Target, an AB hydrolase-1 domain-containing protein from Chloroflexota: MTNNTNNPAGNYAAVNGINLYYEIHGTGEPLIMLHGGFGTFDMFAALSPALMRDHQVIGVDLYGHGRTAITDRAIDFEQMGDDIASLIQHLGLEKADVLGYSLGGAVALQTAIRHPERVNKLVLISAPFKHTGWHSETQTGMSSIALSSSLALLYMKPI

Starting design, an 87-residue minibinder: GSVTVSAYKLENGNIVSSVEVEKDGEIVAAIQLLDVSAKKYSPKSLEDYLFLIDIMEALFEEVDPDLKKEFEEAREEARKLFEELNQ

Co-folded model of the target and the binder:
Amino acid sequence: MTNNTNNPAGNYAAVNGINLYYEIHGTGEPLIMLHGGFGTFDMFAALSPALMRDHQVIGVDLYGHGRTAITDRAIDFEQMGDDIASLIQHLGLEKADVLGYSLGGAVALQTAIRHPERVNKLVLISAPFKHTGWHSETQTGMSSIALSSSLALLYMKPI
Amino acid sequence: GSVTVSAYKLENGNIVSSVEVEKDGEIVAAIQLLDVSAKKYSPKSLEDYLFLIDIMEALFEEVDPDLKKEFEEAREEARKLFEELNQ
């Protein structure tokens, strides 16, 4: 059963040759939440209610995860970032905040690098979720992305 | 454990706000926020710090009393840092 305390079940956006699953909860500044590897938007169940009080939370199942079916298109962070930018446009938004955890952080970063006009604030979370073995792989992924762009300086040049 | 707030500026002038949780000498969680348009600290920068601290606290669902106190101290530190950076 979908959550009946909010709007009904999620929606699909036809963007870039895929049907991207998303959910909208709450009102306020739009905030897109991008889950980690092997996850879906549902991994944010503990966090998202707090954010829904002050934000229009837009949850996404990333390409090839959960309710977003994989196609013949390759798994590629740059293209997945383009999917997020297209979703922002699809929803009629000029800009949105984009928050990403682990893999979703890589996608959030690519969204901001490739479409800075679509991103207001970029929030990158590099943390183990419930003390799993994810922490080192998350840090490695974030470091790899950071080295490939001007935003890569997040970890290298403190003020 | 401890909770640390910091700020730094990218080579292109954009400002990054960071909140880290340390346990037993290791960083076990970090959240970083980049305001894509902001080149200067402002009242909005403080709002961003407090937002990051709220997110980090939510990630630690079963926060023991010591961590809860650390998050409140981090909010106060963020306010103090922001005042210093805006002089």

The binder's third strand pairs with the target's Leu122 to Ser126 strand, while its helix meets target Leu47, Leu51, His55 and Lys121. All structures and binding effects here are computed, and only experiments could confirm them. Each round mutates the baseline, the best binder so far.

## Round 1

What follows from changing glutamine 32 to asparagine and glutamate 61 to phenylalanine?

The pair is expected to reduce affinity sharply. Gln32 makes a backbone hydrogen bond with target Leu124, while helical Glu61 has no steady partner. The variant cannot be placed reliably, so the cause is unclear.

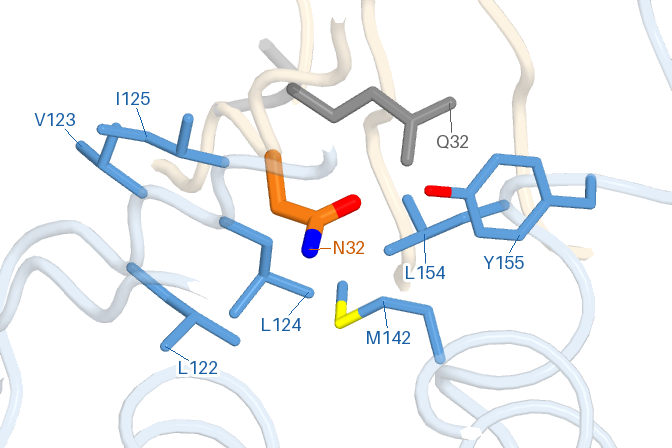
Glutamine 32 (gray) to asparagine (orange), overlaid on the earlier pose, with target Val123, Leu124 and Ile125 in blue. In every panel, a dashed line is a polar contact in that particular model; some don't hold up in repeat predictions, and the text doesn't count them.

## Round 2

How does leucine 34 to isoleucine fare?

It is predicted to be helpful and joins the baseline. As the binder shifts, this third-strand residue keeps its backbone bond to target Leu122 and adds packing against it. Isoleucine's branching near the backbone probably suits the strand.

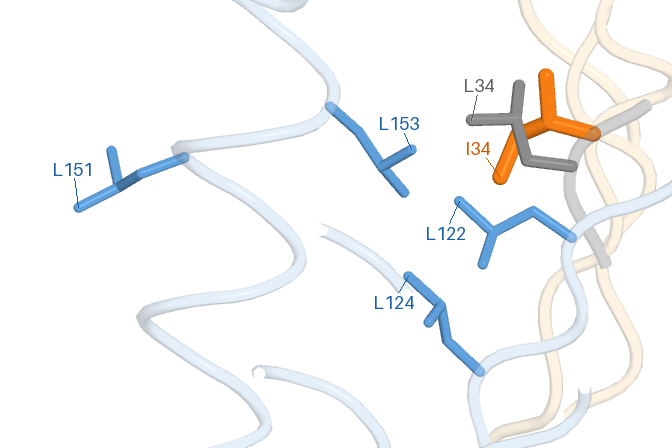
Leucine 34 to isoleucine, beside target Leu122 and Leu124.

## Round 3

What about leucine 33 to asparagine?

This is predicted to be very damaging. Leu33 lies against target Lys121 and Val123. The variant has no dependable placement, but a short polar amide seems ill suited to covering valine and lysine's hydrocarbon stem.

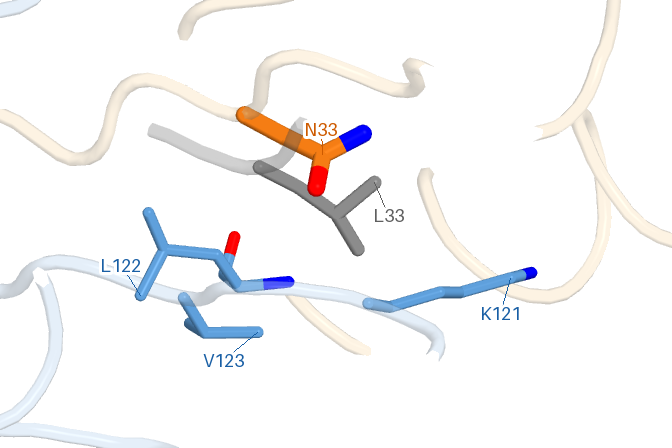
Leucine 33 to asparagine, overlaid on the earlier pose, with target Lys121 and Val123.

## Round 4

What does leucine 10 to tyrosine do in the first strand?

It is predicted to destabilize the complex greatly. Leu10 only grazes target Leu153 and Met156, whereas tyrosine rests on Met156 with the binder displaced. The contacts alone do not explain the loss.

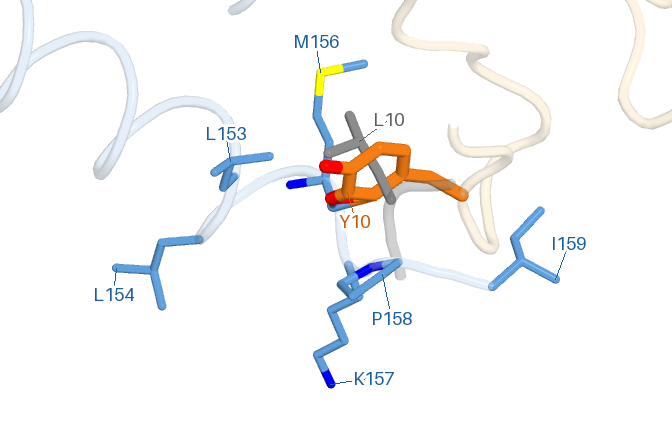
Leucine 10 to tyrosine, near target Leu153 and Met156.

## Round 5

Does alanine 29 to histidine matter?

The mutation is expected to reduce affinity. This third-strand position loses its contact with target Ala127, although binder Ile31 gains one with target Val123 as the pose moves. Histidine may be too bulky here.

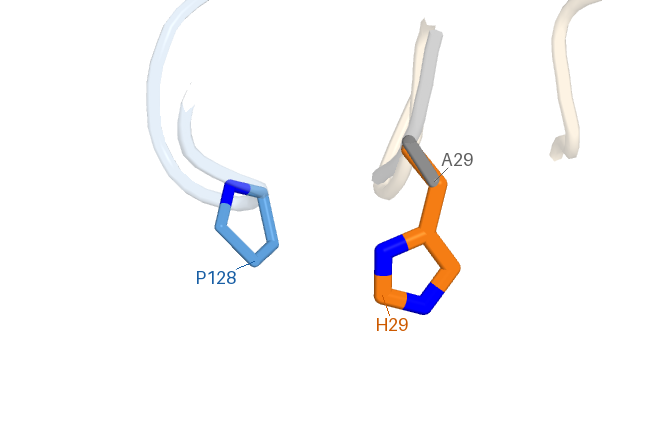
Alanine 29 to histidine near target Pro128, with the old binder overlaid on the new pose.

## Round 6

How do glutamine 32 to leucine and valine 63 to aspartate fare together?

They are predicted to be very harmful. In a shifted pose, Leu32 retains the backbone bond to target Leu124, but helical position 63 loses its packing against target Trp134. Trading a hydrophobic contact for a charge may be costly, though neither mutation is tested alone.

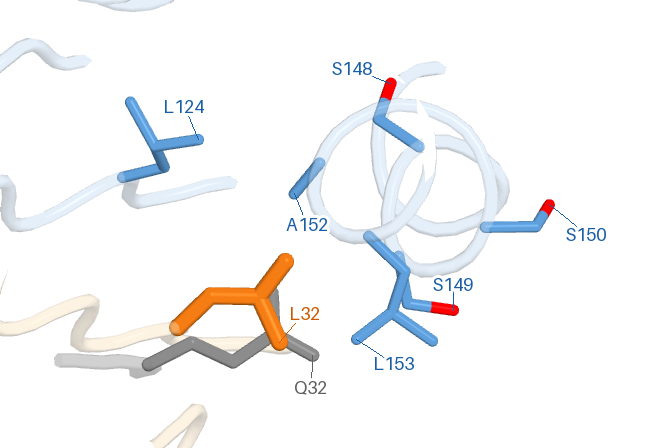
Glutamine 32 to leucine, with target Leu124 and Leu153.

## Round 7

What happens on changing isoleucine 34 to tryptophan?

Expected affinity falls steeply. Tryptophan keeps both the backbone bond and the packing with target Leu122, and binder Ile31 reaches target Val123. The pose moves, suggesting that the large ring fits less comfortably than isoleucine.

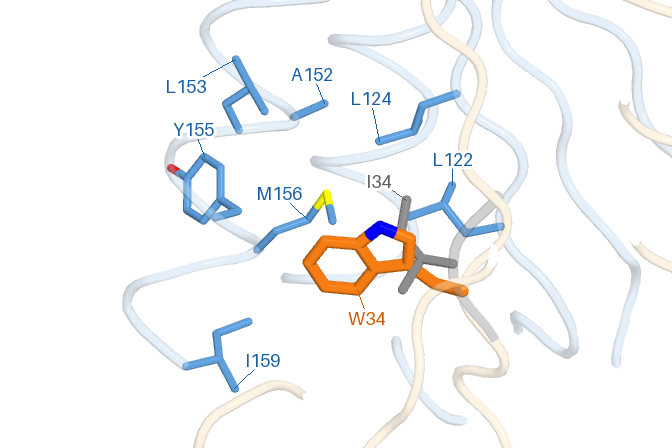
Isoleucine 34 to tryptophan, among target Leu122, Leu124 and Leu153.

## Round 8

And valine 36 to threonine, in the loop after the third strand?

This is predicted to be severely destabilizing. Val36 nestles against target Pro116, Val119 and Asn120. Threonine keeps the backbone bond to Asn120 and adds a hydrogen bond to that residue's backbone, but the binder shifts and the packing disappears. Nonpolar contact appears to matter more here.

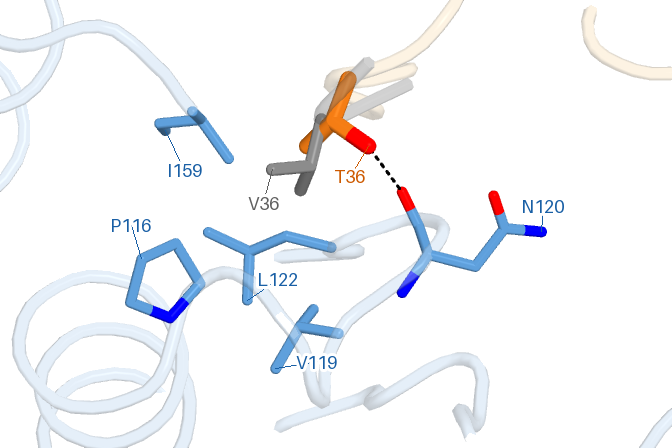
Valine 36 to threonine, beside target Pro116, Val119 and Asn120.

## Round 9

What is the effect of isoleucine 31 to tyrosine?

It is predicted to be highly damaging. Packing against target Ile125 gives way to a backbone bond with target Leu124, previously Gln32's partner. Binder Ala29 likewise takes over from Ala30 at target Ser126, and binder Leu33 leaves target Lys121. The strand pairing slips by one residue, perhaps to accommodate the ring.

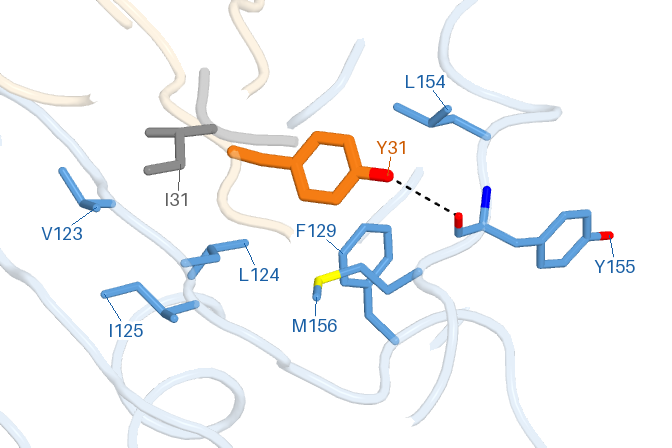
Isoleucine 31 to tyrosine, with target Val123, Leu124 and Ile125.

## Round 10

How does leucine 33 to glutamate turn out?

It is expected to reduce affinity greatly. Glu33 still touches target Val123, but in the altered pose neither it nor binder Asp48 packs against target Lys121. Together with the asparagine result, this suggests that position 33 needs a hydrophobic side chain despite the nearby positive charge.

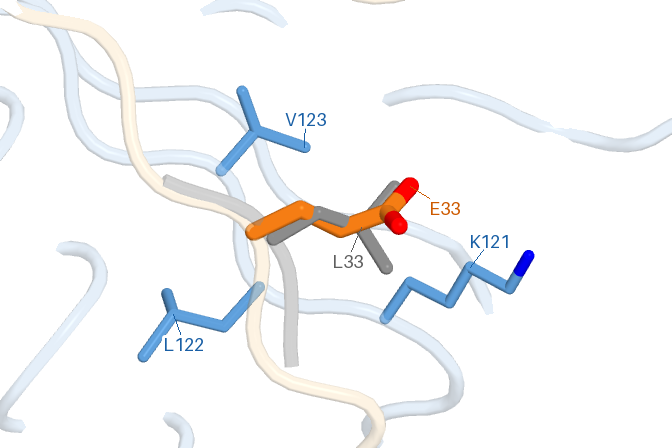
Leucine 33 to glutamate, beside target Lys121 and Val123.

## Round 11

What comes of alanine 29 to glycine with alanine 30 to threonine?

The pair is predicted to stabilize the complex, and both are kept. Gly29 only brushes target Ser126 and Ala127, while Thr30 preserves the backbone bond to Ser126. As the pose adjusts, binder Ile31, Met56 and Phe60 gain contacts with target Val123, Ala127 and Pro128, respectively. These may outweigh the packing lost between position 29 and Ala127, and between binder Asp48 and target Lys121. Neither mutation can be credited alone.

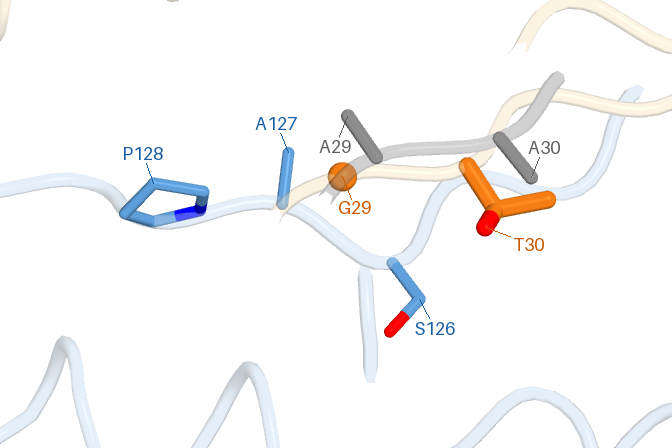
Alanine 29 to glycine and alanine 30 to threonine, near target Ser126, Ala127 and Pro128.

## Round 12

What about threonine 30 to leucine plus isoleucine 34 to phenylalanine?

Together they are predicted to be harmful. Both backbone bonds survive a shift in pose, and Phe34 extends its packing from target Leu122 to Leu124 and Leu153. The ring may fit awkwardly, as tryptophan seems to, but Leu30 could also be responsible.

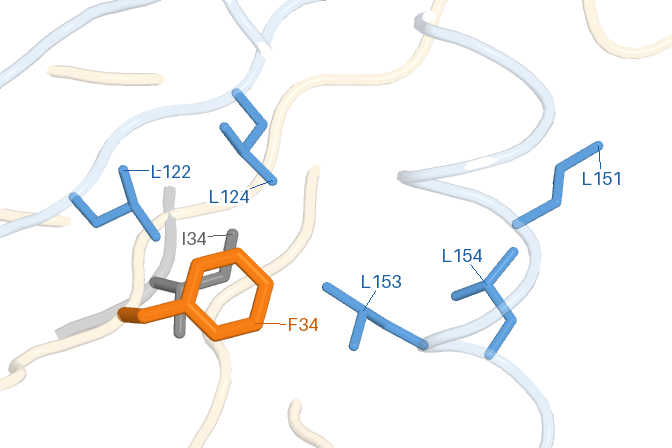
Isoleucine 34 to phenylalanine, among target Leu122, Leu124 and Leu153.

## Round 13

What does alanine 58 to isoleucine do in the helix?

It is expected to enhance affinity and enters the baseline. Alanine scarcely reaches target Leu47, whereas isoleucine packs against it, probably filling a hydrophobic gap between the helices.

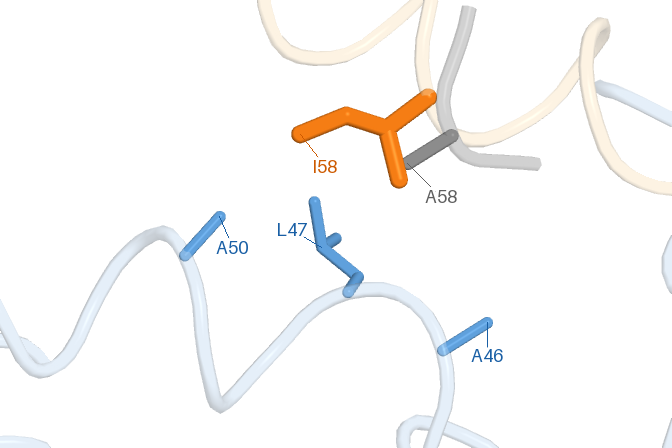
Alanine 58 to isoleucine, facing target Ala46, Leu47 and Ala50.

## Round 14

How do asparagine 12 to isoleucine and isoleucine 58 to asparagine perform?

The combination is predicted to be very damaging. Loop position 12 swaps glancing contacts with target Leu154 and Tyr155 for one with Met156. Asn58 still meets target Leu47, but a polar amide probably suits that surface poorly. The two effects cannot be separated.

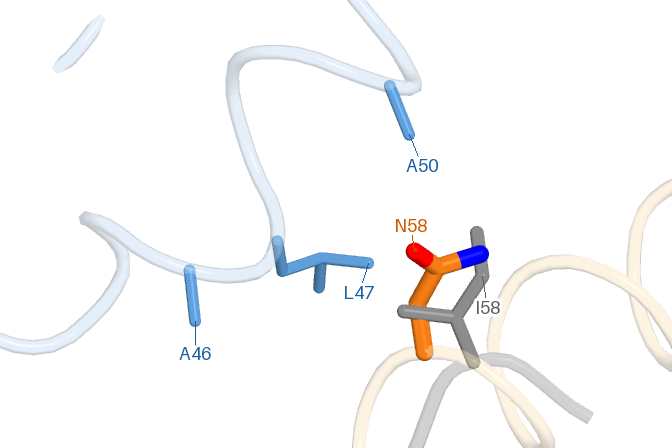
Isoleucine 58 to asparagine, facing target Ala46, Leu47 and Ala50.

## Round 15

Does methionine 56 to leucine make a difference?

It is predicted to be harmless but brings no clear gain, so methionine stays. Packing from this helix position onto target Ala127 dwindles to a light touch, suggesting that the contact contributes little.

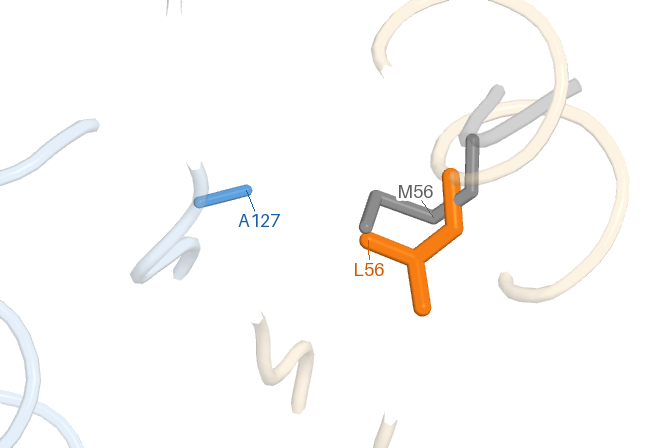
Methionine 56 to leucine, beside target Ala127.

## Round 16

What results from aspartate 35 to glutamate?

The swap is predicted to be tolerated, with little change, and the baseline keeps aspartate. Either acidic side chain reaches from the third strand to target Lys121, so the extra length seems unimportant.

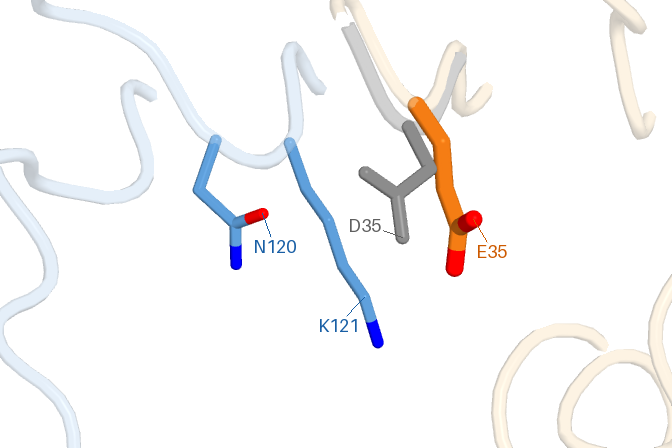
Aspartate 35 to glutamate, near target Asn120 and Lys121.

## The resulting design

The best design carries leucine 34 to isoleucine, alanine 29 to glycine, alanine 30 to threonine and alanine 58 to isoleucine. It is predicted to bind far better than the starting design, through a confidently modelled interface.

Its sequence: GSVTVSAYKLENGNIVSSVEVEKDGEIVGTIQLIDVSAKKYSPKSLEDYLFLIDIMEILFEEVDPDLKKEFEEAREEARKLFEELNQ

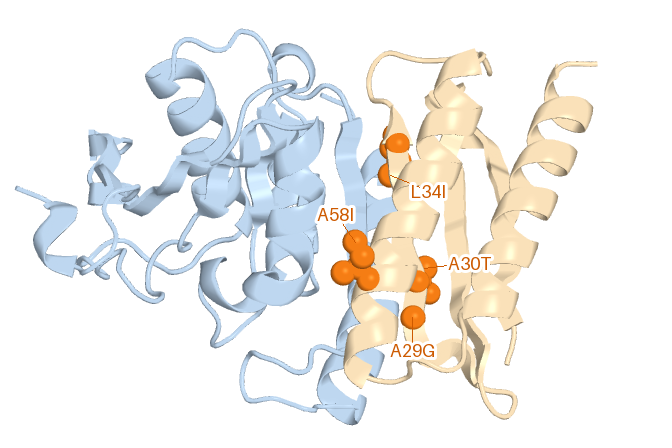
The final complex, with the target pale blue, the binder pale orange and the mutated side chains as orange spheres.

What does this target want from a binder?

The predictions favor a strand whose positions 30, 32 and 34 pair through the backbone with target Ser126, Leu124 and Leu122. They prefer aliphatic side chains along and just beyond it: isoleucine at 31 and 34, leucine at 33 and valine at 36. Glycine 29 and threonine 30 are favored as a pair.

In the binder's helix, the preferred design covers target Leu47 and Leu51 with hydrophobic Phe51, Ile55 and Ile58, while Asp48 forms a salt bridge with target Lys121.

The predictions argue against polar replacements at 33 and 36, and possibly 58, and against bulky rings at 10, 29, 31 and 34, even where these add contacts.